Interviewer: The target is a DNA-packaging protein from Bacillota: MPILDDIKIALRISNTAFDTEINDLIAAARADLKLSGILESKVNDDTDPLIKRAITVYVKAHFGWNNPDSEKLQQSYEMLKRHLALSQEYTKAVE

The starting nanobody, numbered sequentially along its chain, is: QVQLVETGGGLVQPGGSLRLSCTASGFTFDFGKMNWVRQAPGKGLEWLSGIYWHTGLTYYADSVKGRFTISRDNAKNTLYLQMNSLQPDDTAVYFCARGFATPGTIRPDYWGQGTQVTVSS

Structure prediction before any mutation:
Amino acid sequence: MPILDDIKIALRISNTAFDTEINDLIAAARADLKLSGILESKVNDDTDPLIKRAITVYVKAHFGWNNPDSEKLQQSYEMLKRHLALSQEYTKAVE
Amino acid sequence: QVQLVETGGGLVQPGGSLRLSCTASGFTFDFGKMNWVRQAPGKGLEWLSGIYWHTGLTYYADSVKGRFTISRDNAKNTLYLQMNSLQPDDTAVYFCARGFATPGTIRPDYWGQGTQVTVSS
Repeated sequence: MPILDDIKIALRISNTAFDTEINDLIAAARADLKLSGILESKVNDDTDPLIKRAITVYVKAHFGWNNPDSEKLQQSYEMLKRHLALSQEYTKAVE
Repeated sequence: QVQLVETGGGLVQPGGSLRLSCTASGFTFDFGKMNWVRQAPGKGLEWLSGIYWHTGLTYYADSVKGRFTISRDNAKNTLYLQMNSLQPDDTAVYFCARGFATPGTIRPDYWGQGTQVTVSS
């Protein structure tokens, strides 16, 4: 299932009017994860449940308006990002 | 109490420039999207531009792309719209709006009172 579809379910969005903006936020999340030292192959692996969760939480924090949980969601994203960045599985290439 | 206040409107000659400002009270811009929307006399709402506050991602309607620039100053809690090459058909009330707006779907949760921009020789 494409990550866009999973995220739209989490946002309770059923139309395509915001697909471009949601995809842009997904790309911003991947770029932010990569800047923290997470491997490019991992940030693009939508089958990885921790990567998918990190991207989902990031998009929920930033999408739209008046999200009463945005600060809490951003804090959860930052915590998960730090844990991934400390893991060799997510930061070191397999030889 | 959330309020959005636009300033910087006025009368300008064709080809001129104006910068609109929008300030908030009752909340701080941190997350989500801010937008500029206008309403010309006797016409409906037209979405012009939007910015996702935290990421800085910006979007523009085709009618203003290249002439208008949305920006924000987080330290001043202020949204801006720089408008260049203004023409008479840019005459409208300009609104700052928080939340959900794209071309064709304009459903923000807060609106400012608007500022009049008149482009006339």

Designer: Every structure and outcome here comes from comparing computed predictions, not from measurement.

Interviewer: Do serine in place of the binder's Gly32 and leucine in place of Asp109 improve binding, or are they a liability?

Designer: They're a large predicted liability. Gly32 in CDR1 grazes target His62 and Gly64, while Asp109 in CDR3 hydrogen-bonds to target Asn66. Leucine's side chain cannot make that bond, but the mutant has no reliable placement, and neither mutation can be singled out.

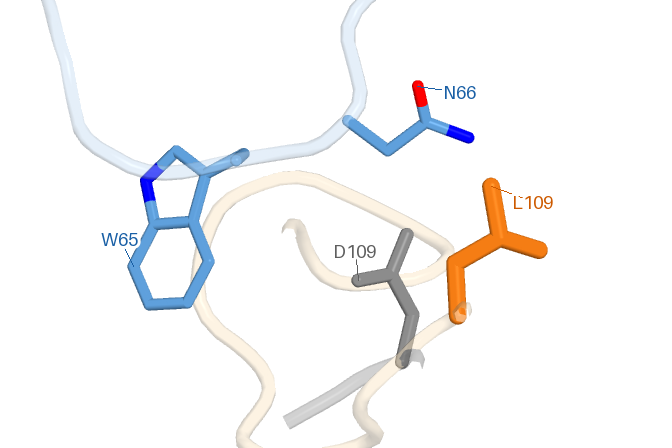
Leucine (orange) in place of Asp109 (gray), with target Trp65 and Asn66 (blue). Here and below, any dashes link polar atoms that lie close in one sampled model; the text follows the consensus of the predictions, so the two can differ.

Interviewer: Does aspartate in place of Lys33 give better affinity than the reference, our best design so far?

Designer: No, far poorer predicted affinity. Lys33 in CDR1 forms a salt bridge with target Glu21, and the mutant finds no convincing fit. Reversing the charge probably turns attraction into repulsion.

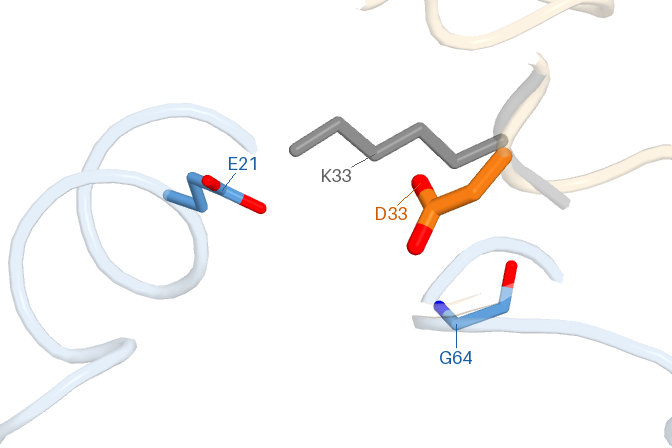
Aspartate in place of Lys33, overlaid on the reference pose, with target Glu21 and Gly64.

Interviewer: What happens to affinity with proline in place of Ala101?

Designer: Predicted affinity falls. Ala101 in CDR3 only brushes target Glu21, and the mutant's placement is uncertain, so contacts explain little. Proline may restrict the loop's backbone unfavorably.

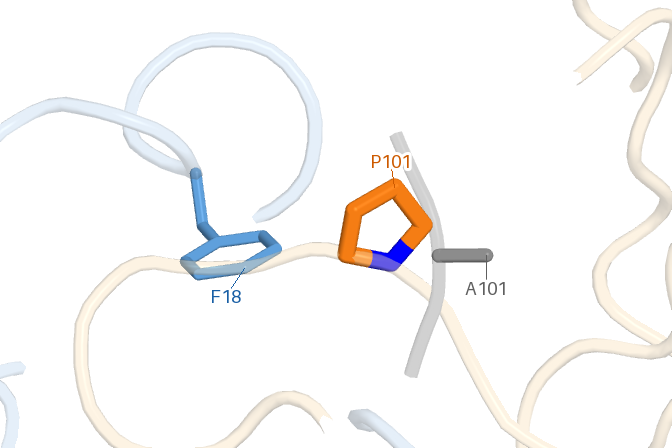
Proline in place of Ala101, overlaid on the reference pose, with target Phe18.

Interviewer: Do proline in place of Phe31, serine in place of His54 and alanine in place of Pro108 help or hurt binding?

Designer: They hurt predicted binding badly, leaving no dependable pose. Phe31 in CDR1 lies against target His62, Ser70, Glu71 and Gln74, and His54 in CDR2 also meets His62. Pro108 in CDR3 has no consistent contact. Removing two rings from around His62 may be the cost.

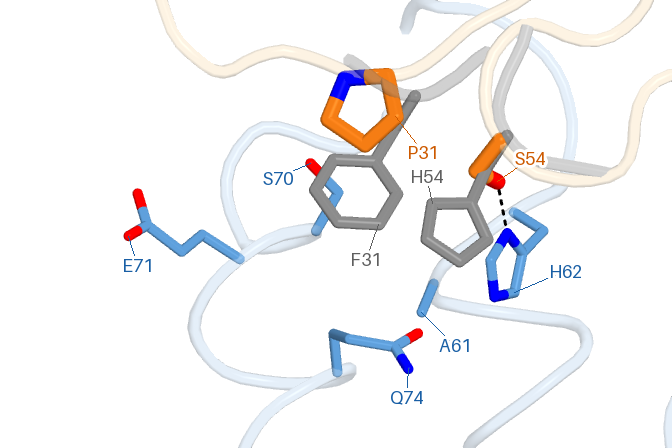
Proline in place of Phe31 and serine in place of His54, with target His62, Ser70, Glu71 and Gln74.

Interviewer: Does isoleucine in place of Thr105 give better affinity than the reference?

Designer: Yes, better predicted affinity, and this mutant becomes the reference. Thr105 in CDR3 has no stable contact, whereas isoleucine rests against target Asn15, Ala17 and Phe18. A larger, nonpolar side chain plausibly suits that partly hydrophobic patch. Binder Tyr59, Phe100 and Thr102 also gain packing.

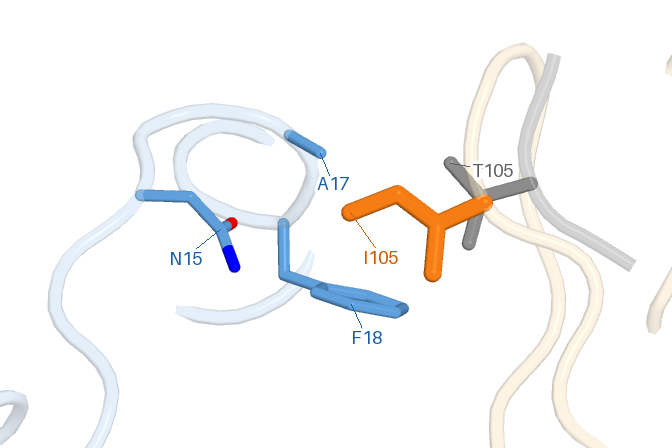
Isoleucine in place of Thr105, with target Asn15, Ala17 and Phe18.

Interviewer: What happens with serine in place of Asp30, serine in place of His54 and asparagine in place of Leu57?

Designer: Predicted affinity holds steady, so the reference stays. Position 30 in CDR1 makes no lasting contact either way. In CDR2, Ser54 trades packing for a hydrogen bond to target His62, while Asn57 only skims target Asp24 and Leu25, which leucine covers. Some CDR3 packing also goes, so gains and losses may cancel.

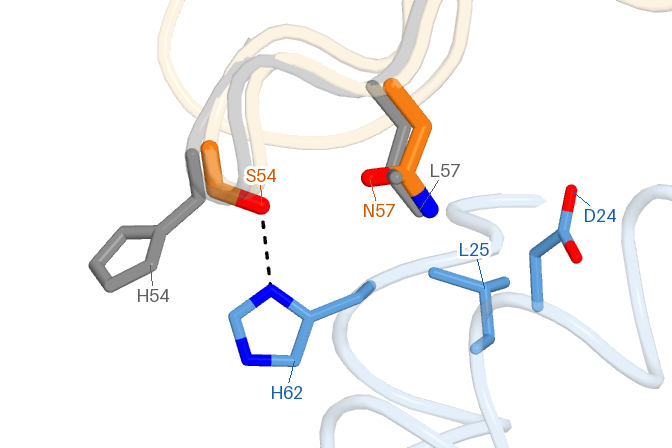
Asparagine in place of Leu57 and serine in place of His54, with target Asp24, Leu25 and His62.

Interviewer: Do leucine in place of Phe100 and alanine in place of Thr102 improve binding, or are they a liability?

Designer: They improve predicted binding, and both CDR3 mutations carry forward. Leu100 keeps target Phe18 and Phe63 but gives up Gly64. Ala102 keeps target Phe18 but loses Ala17 and a hydrogen bond to Glu21. Those losses don't explain the gain, though leucine might fit the aromatic patch more comfortably.

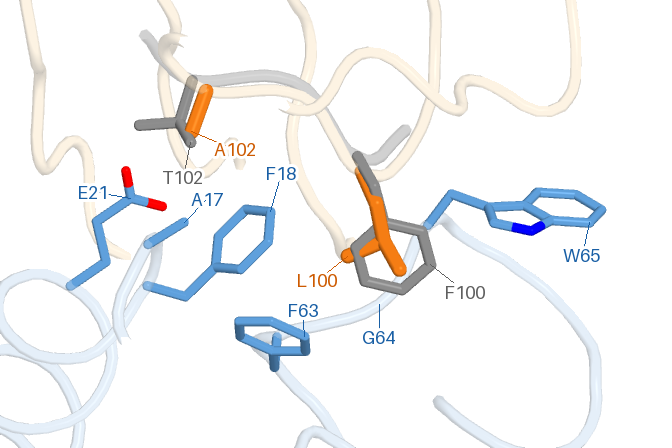
Leucine in place of Phe100 and alanine in place of Thr102, with target Ala17, Phe18, Glu21 and Phe63.

Interviewer: Do methionine in place of Asp30, tyrosine in place of Phe31 and glutamine in place of Gly32 give better affinity?

Designer: No, much poorer predicted affinity, with no trustworthy pose. In this reference, Asp30 sits near the like charge of target Glu71, Phe31 contacts target His62, Ser70 and Gln74, and Gly32 shares a backbone-to-backbone hydrogen bond with His62. A side chain at 32 could obstruct that close approach, though this mutant doesn't isolate it.

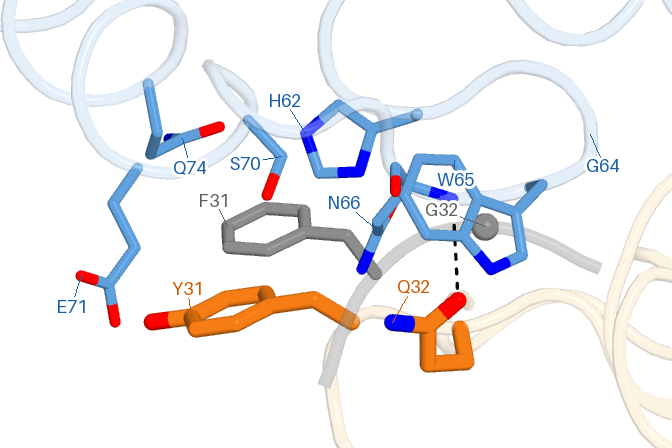
Tyrosine in place of Phe31 and glutamine in place of Gly32, with target His62, Gly64, Ser70 and Gln74.

Interviewer: What happens with serine in place of Asp30, proline in place of Phe31 and serine in place of Thr55?

Designer: Predicted affinity falls sharply. Ser30 removes the charge near target Glu71, but Pro31 meets target Ala61 and His62 without reaching Ser70 or Gln74. In CDR2, Ser55 loses threonine's packing against His62, and Leu57 loses target Leu25. The reduced packing probably outweighs any charge relief.

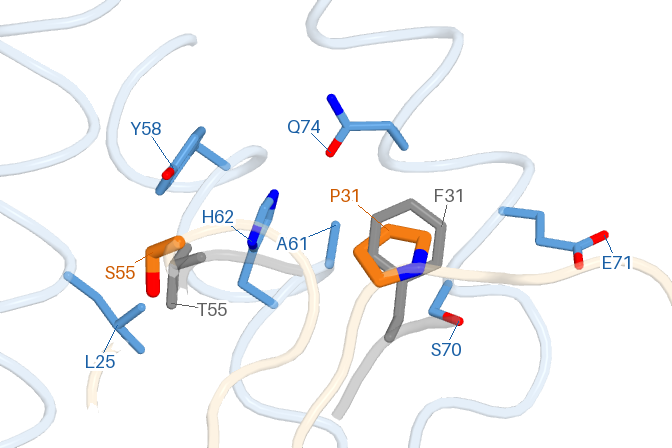
Proline in place of Phe31 and serine in place of Thr55, with target Leu25, Ala61, His62, Ser70 and Gln74.

Interviewer: Are threonine in place of Phe31, phenylalanine in place of Tyr52 and serine in place of His54 an improvement or a liability?

Designer: A severe predicted liability, with no settled placement. Tyr52 in CDR2 hydrogen-bonds to target Glu21 and nestles against it, Leu25, His62 and Phe63. Phenylalanine lacks the hydroxyl for that bond, and the other mutations strip rings from beside His62. Either loss could matter.

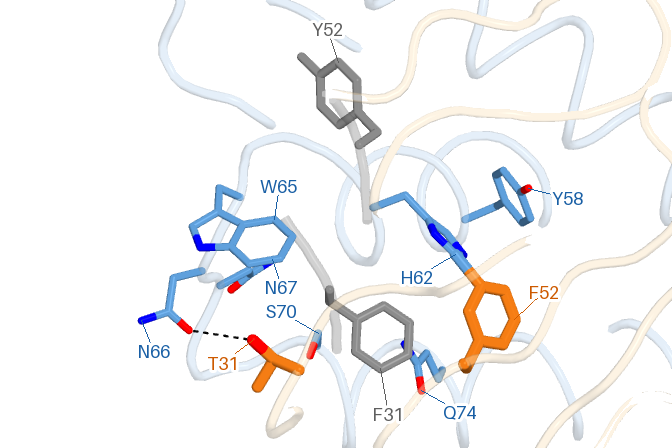
Threonine in place of Phe31 and phenylalanine in place of Tyr52, with target Tyr58, His62, Ser70 and Gln74.

Interviewer: Do alanine in place of Tyr52 and isoleucine in place of Leu57 give better affinity?

Designer: No, far poorer predicted affinity, and the pose is unresolved. Alanine can supply neither tyrosine's broad packing nor its bond to target Glu21. That seems the likelier cause, although isoleucine's branching could also disturb Leu57's fit against target Asp24 and Leu25.

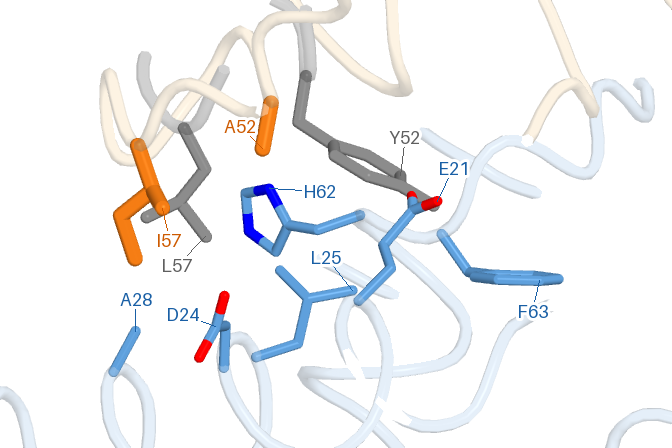
Alanine in place of Tyr52 and isoleucine in place of Leu57, with target Glu21, Asp24, Leu25 and Phe63.

Interviewer: What happens to affinity with glycine in place of Asp30?

Designer: It holds steady in the prediction, and the reference keeps aspartate. Glycine removes the negative charge near target Glu71 and makes no regular contact itself, suggesting that this repulsion costs little.

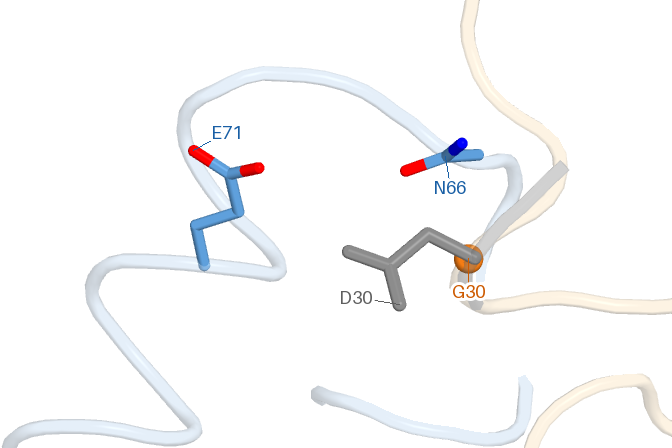
Glycine in place of Asp30, with target Asn66 and Glu71.

Interviewer: Do leucine in place of Thr55, threonine in place of Ala102 and arginine in place of Pro103 help or hurt?

Designer: They improve predicted binding, and all enter the reference. Leu55 keeps target His62 and adds Tyr58, although binder Leu57 loses target Leu25. The restored Thr102 keeps target Phe18 and regains Ala17 and the hydrogen bond to Glu21. Arg103 in CDR3 merely grazes Ala17. The added packing and bond may both help, but the credit can't be divided.

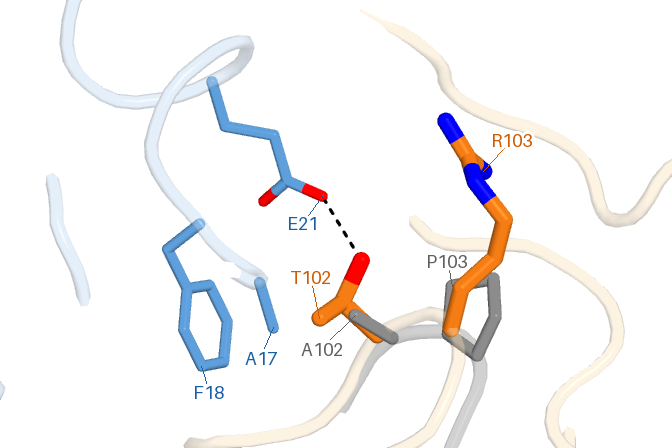
Threonine in place of Ala102 and arginine in place of Pro103, with target Ala17, Phe18 and Glu21.

Interviewer: Do asparagine in place of Gly32, arginine in place of Tyr59 and valine in place of Ala101 give better affinity?

Designer: No, much poorer predicted affinity, without a credible pose. Tyr59 in CDR2 leans on target Glu21 and hydrogen-bonds to Asp24. Arginine might seem suited to those acids, but it arrives alongside extra bulk where Gly32 bonds to target His62 and Ala101 brushes target Phe18. Any of these could be responsible.

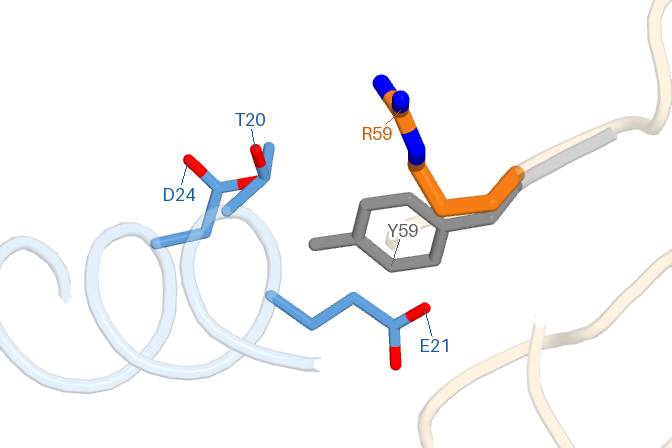
Arginine in place of Tyr59, overlaid on the reference pose, with target Thr20, Glu21 and Asp24.

Interviewer: What happens with isoleucine in place of Leu55?

Designer: Predicted affinity stays about level, so leucine remains. Isoleucine keeps target His62 and exchanges Tyr58 for Leu25. One hydrophobic contact apparently substitutes for another.

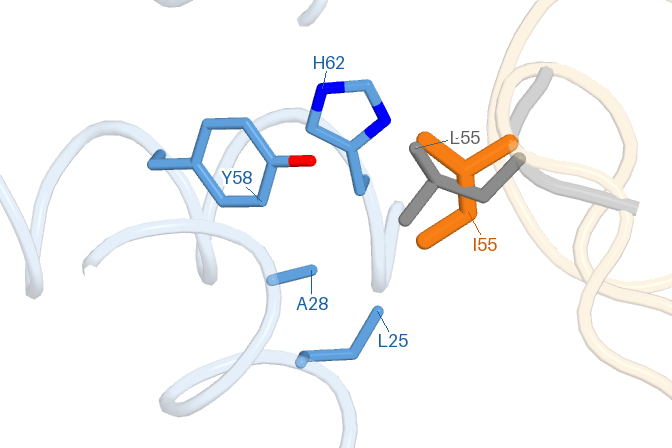
Isoleucine in place of Leu55, with target Leu25, Tyr58 and His62.

Interviewer: Does tyrosine in place of Ala101 improve binding, or is it a liability?

Designer: It's a major predicted liability. Alanine brushes target Phe18, and tyrosine, for all its size, only skims Phe18 and Glu21, while binder Ile105 loses target Asn15. Together with the proline result, this suggests that CDR3 needs a small residue here that leaves its backbone unstrained.

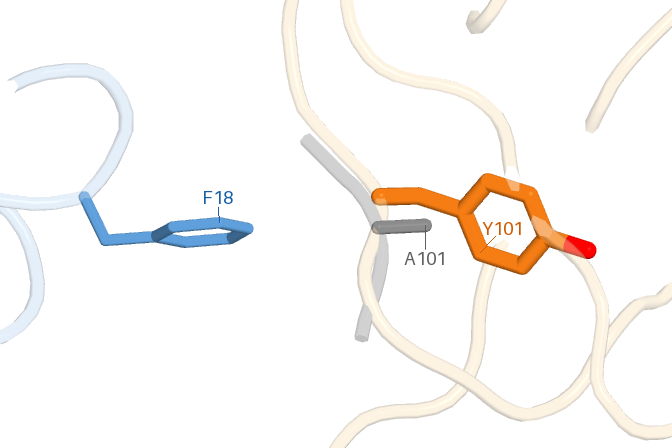
Tyrosine in place of Ala101, with target Phe18.

Interviewer: Does isoleucine in place of Tyr52 give better affinity than the reference?

Designer: No, far poorer predicted affinity. Isoleucine still meets target Glu21 and Leu25, but loses the Glu21 hydrogen bond and the reach to Phe63. Binder Tyr59 picks up target Thr20, while binder Ile105 loses target Asn15. Hydrophobicity alone seems insufficient at 52.

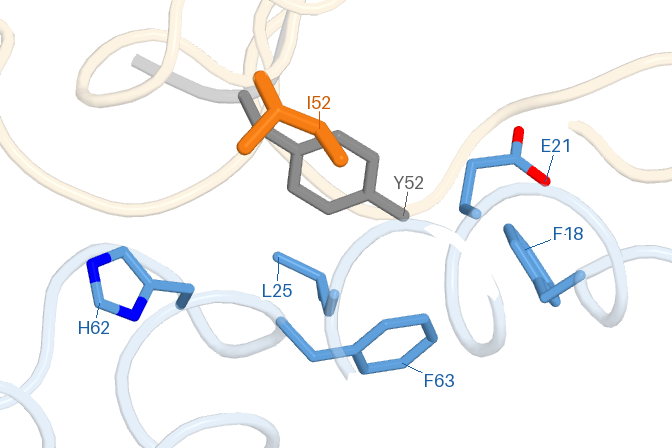
Isoleucine in place of Tyr52, with target Glu21, Leu25 and Phe63.

Interviewer: What happens with phenylalanine in place of Tyr52, serine in place of Leu55 and asparagine in place of Thr102?

Designer: Predicted affinity falls steeply, and no clear pose emerges. Tyr52 and Thr102 both hydrogen-bond to target Glu21, and both lose their hydroxyls. Serine also lacks leucine's bulk against target Tyr58 and His62. These losses may compound.

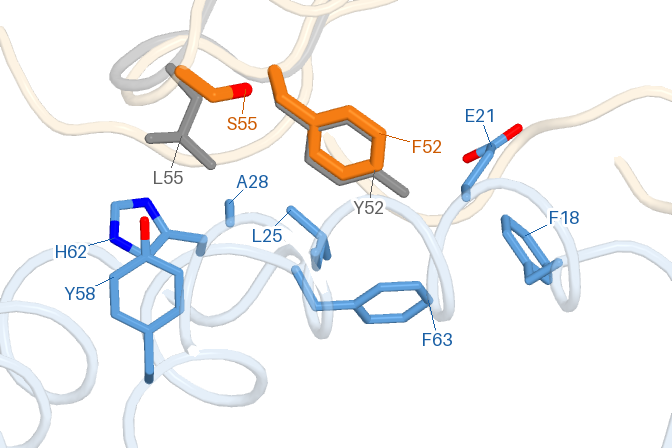
Phenylalanine in place of Tyr52 and serine in place of Leu55, overlaid on the reference pose, with target Glu21, Tyr58 and His62.

Interviewer: Which design ranks highest overall?

Designer: The one with leucine in place of Thr55, leucine in place of Phe100, arginine in place of Pro103 and isoleucine in place of Thr105. Its predicted binding is far better than the starting design's, and its interface is modelled with confidence.

Its sequence is: QVQLVETGGGLVQPGGSLRLSCTASGFTFDFGKMNWVRQAPGKGLEWLSGIYWHLGLTYYADSVKGRFTISRDNAKNTLYLQMNSLQPDDTAVYFCARGLATRGIIRPDYWGQGTQVTVSS

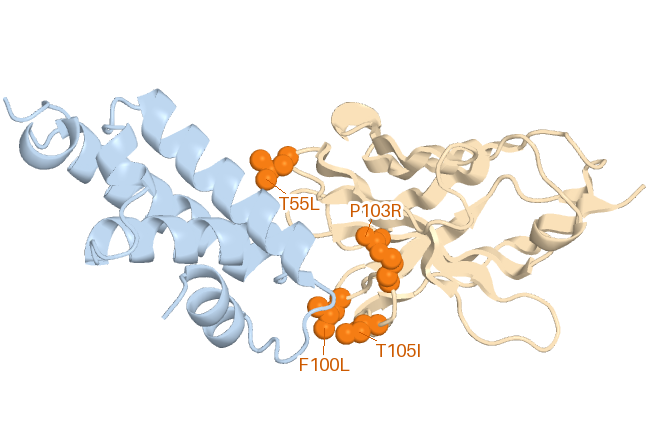
The whole final complex, with the target pale blue, the binder pale orange and side chains that differ from the start as orange spheres.

Interviewer: What does this target want from a binder?

Designer: The predictions favor a positive charge and hydrogen-bond donors around target Glu21, supplied by binder Lys33, Tyr52 and Thr102, with Tyr59 bonding to nearby target Asp24. Single mutations support lysine at 33 and tyrosine at 52 most directly, while alanine seems tolerable at 102.

They also favor nonpolar packing on either side. Binder Leu100 and Ile105 cover the patch around target Phe18. Binder Phe31 and either leucine or isoleucine at 55 flank target His62, whose backbone pairs with binder Gly32. The case for Phe31 and Gly32 rests on contacts and combined mutations, whereas position 30 appears permissive.

They disfavor an acid at 33, an aliphatic residue at 52, and proline or a bulky ring at 101. Less certainly, they argue against adding a side chain at 32, removing the aromatic ring at 31 or dropping the hydroxyl at 52.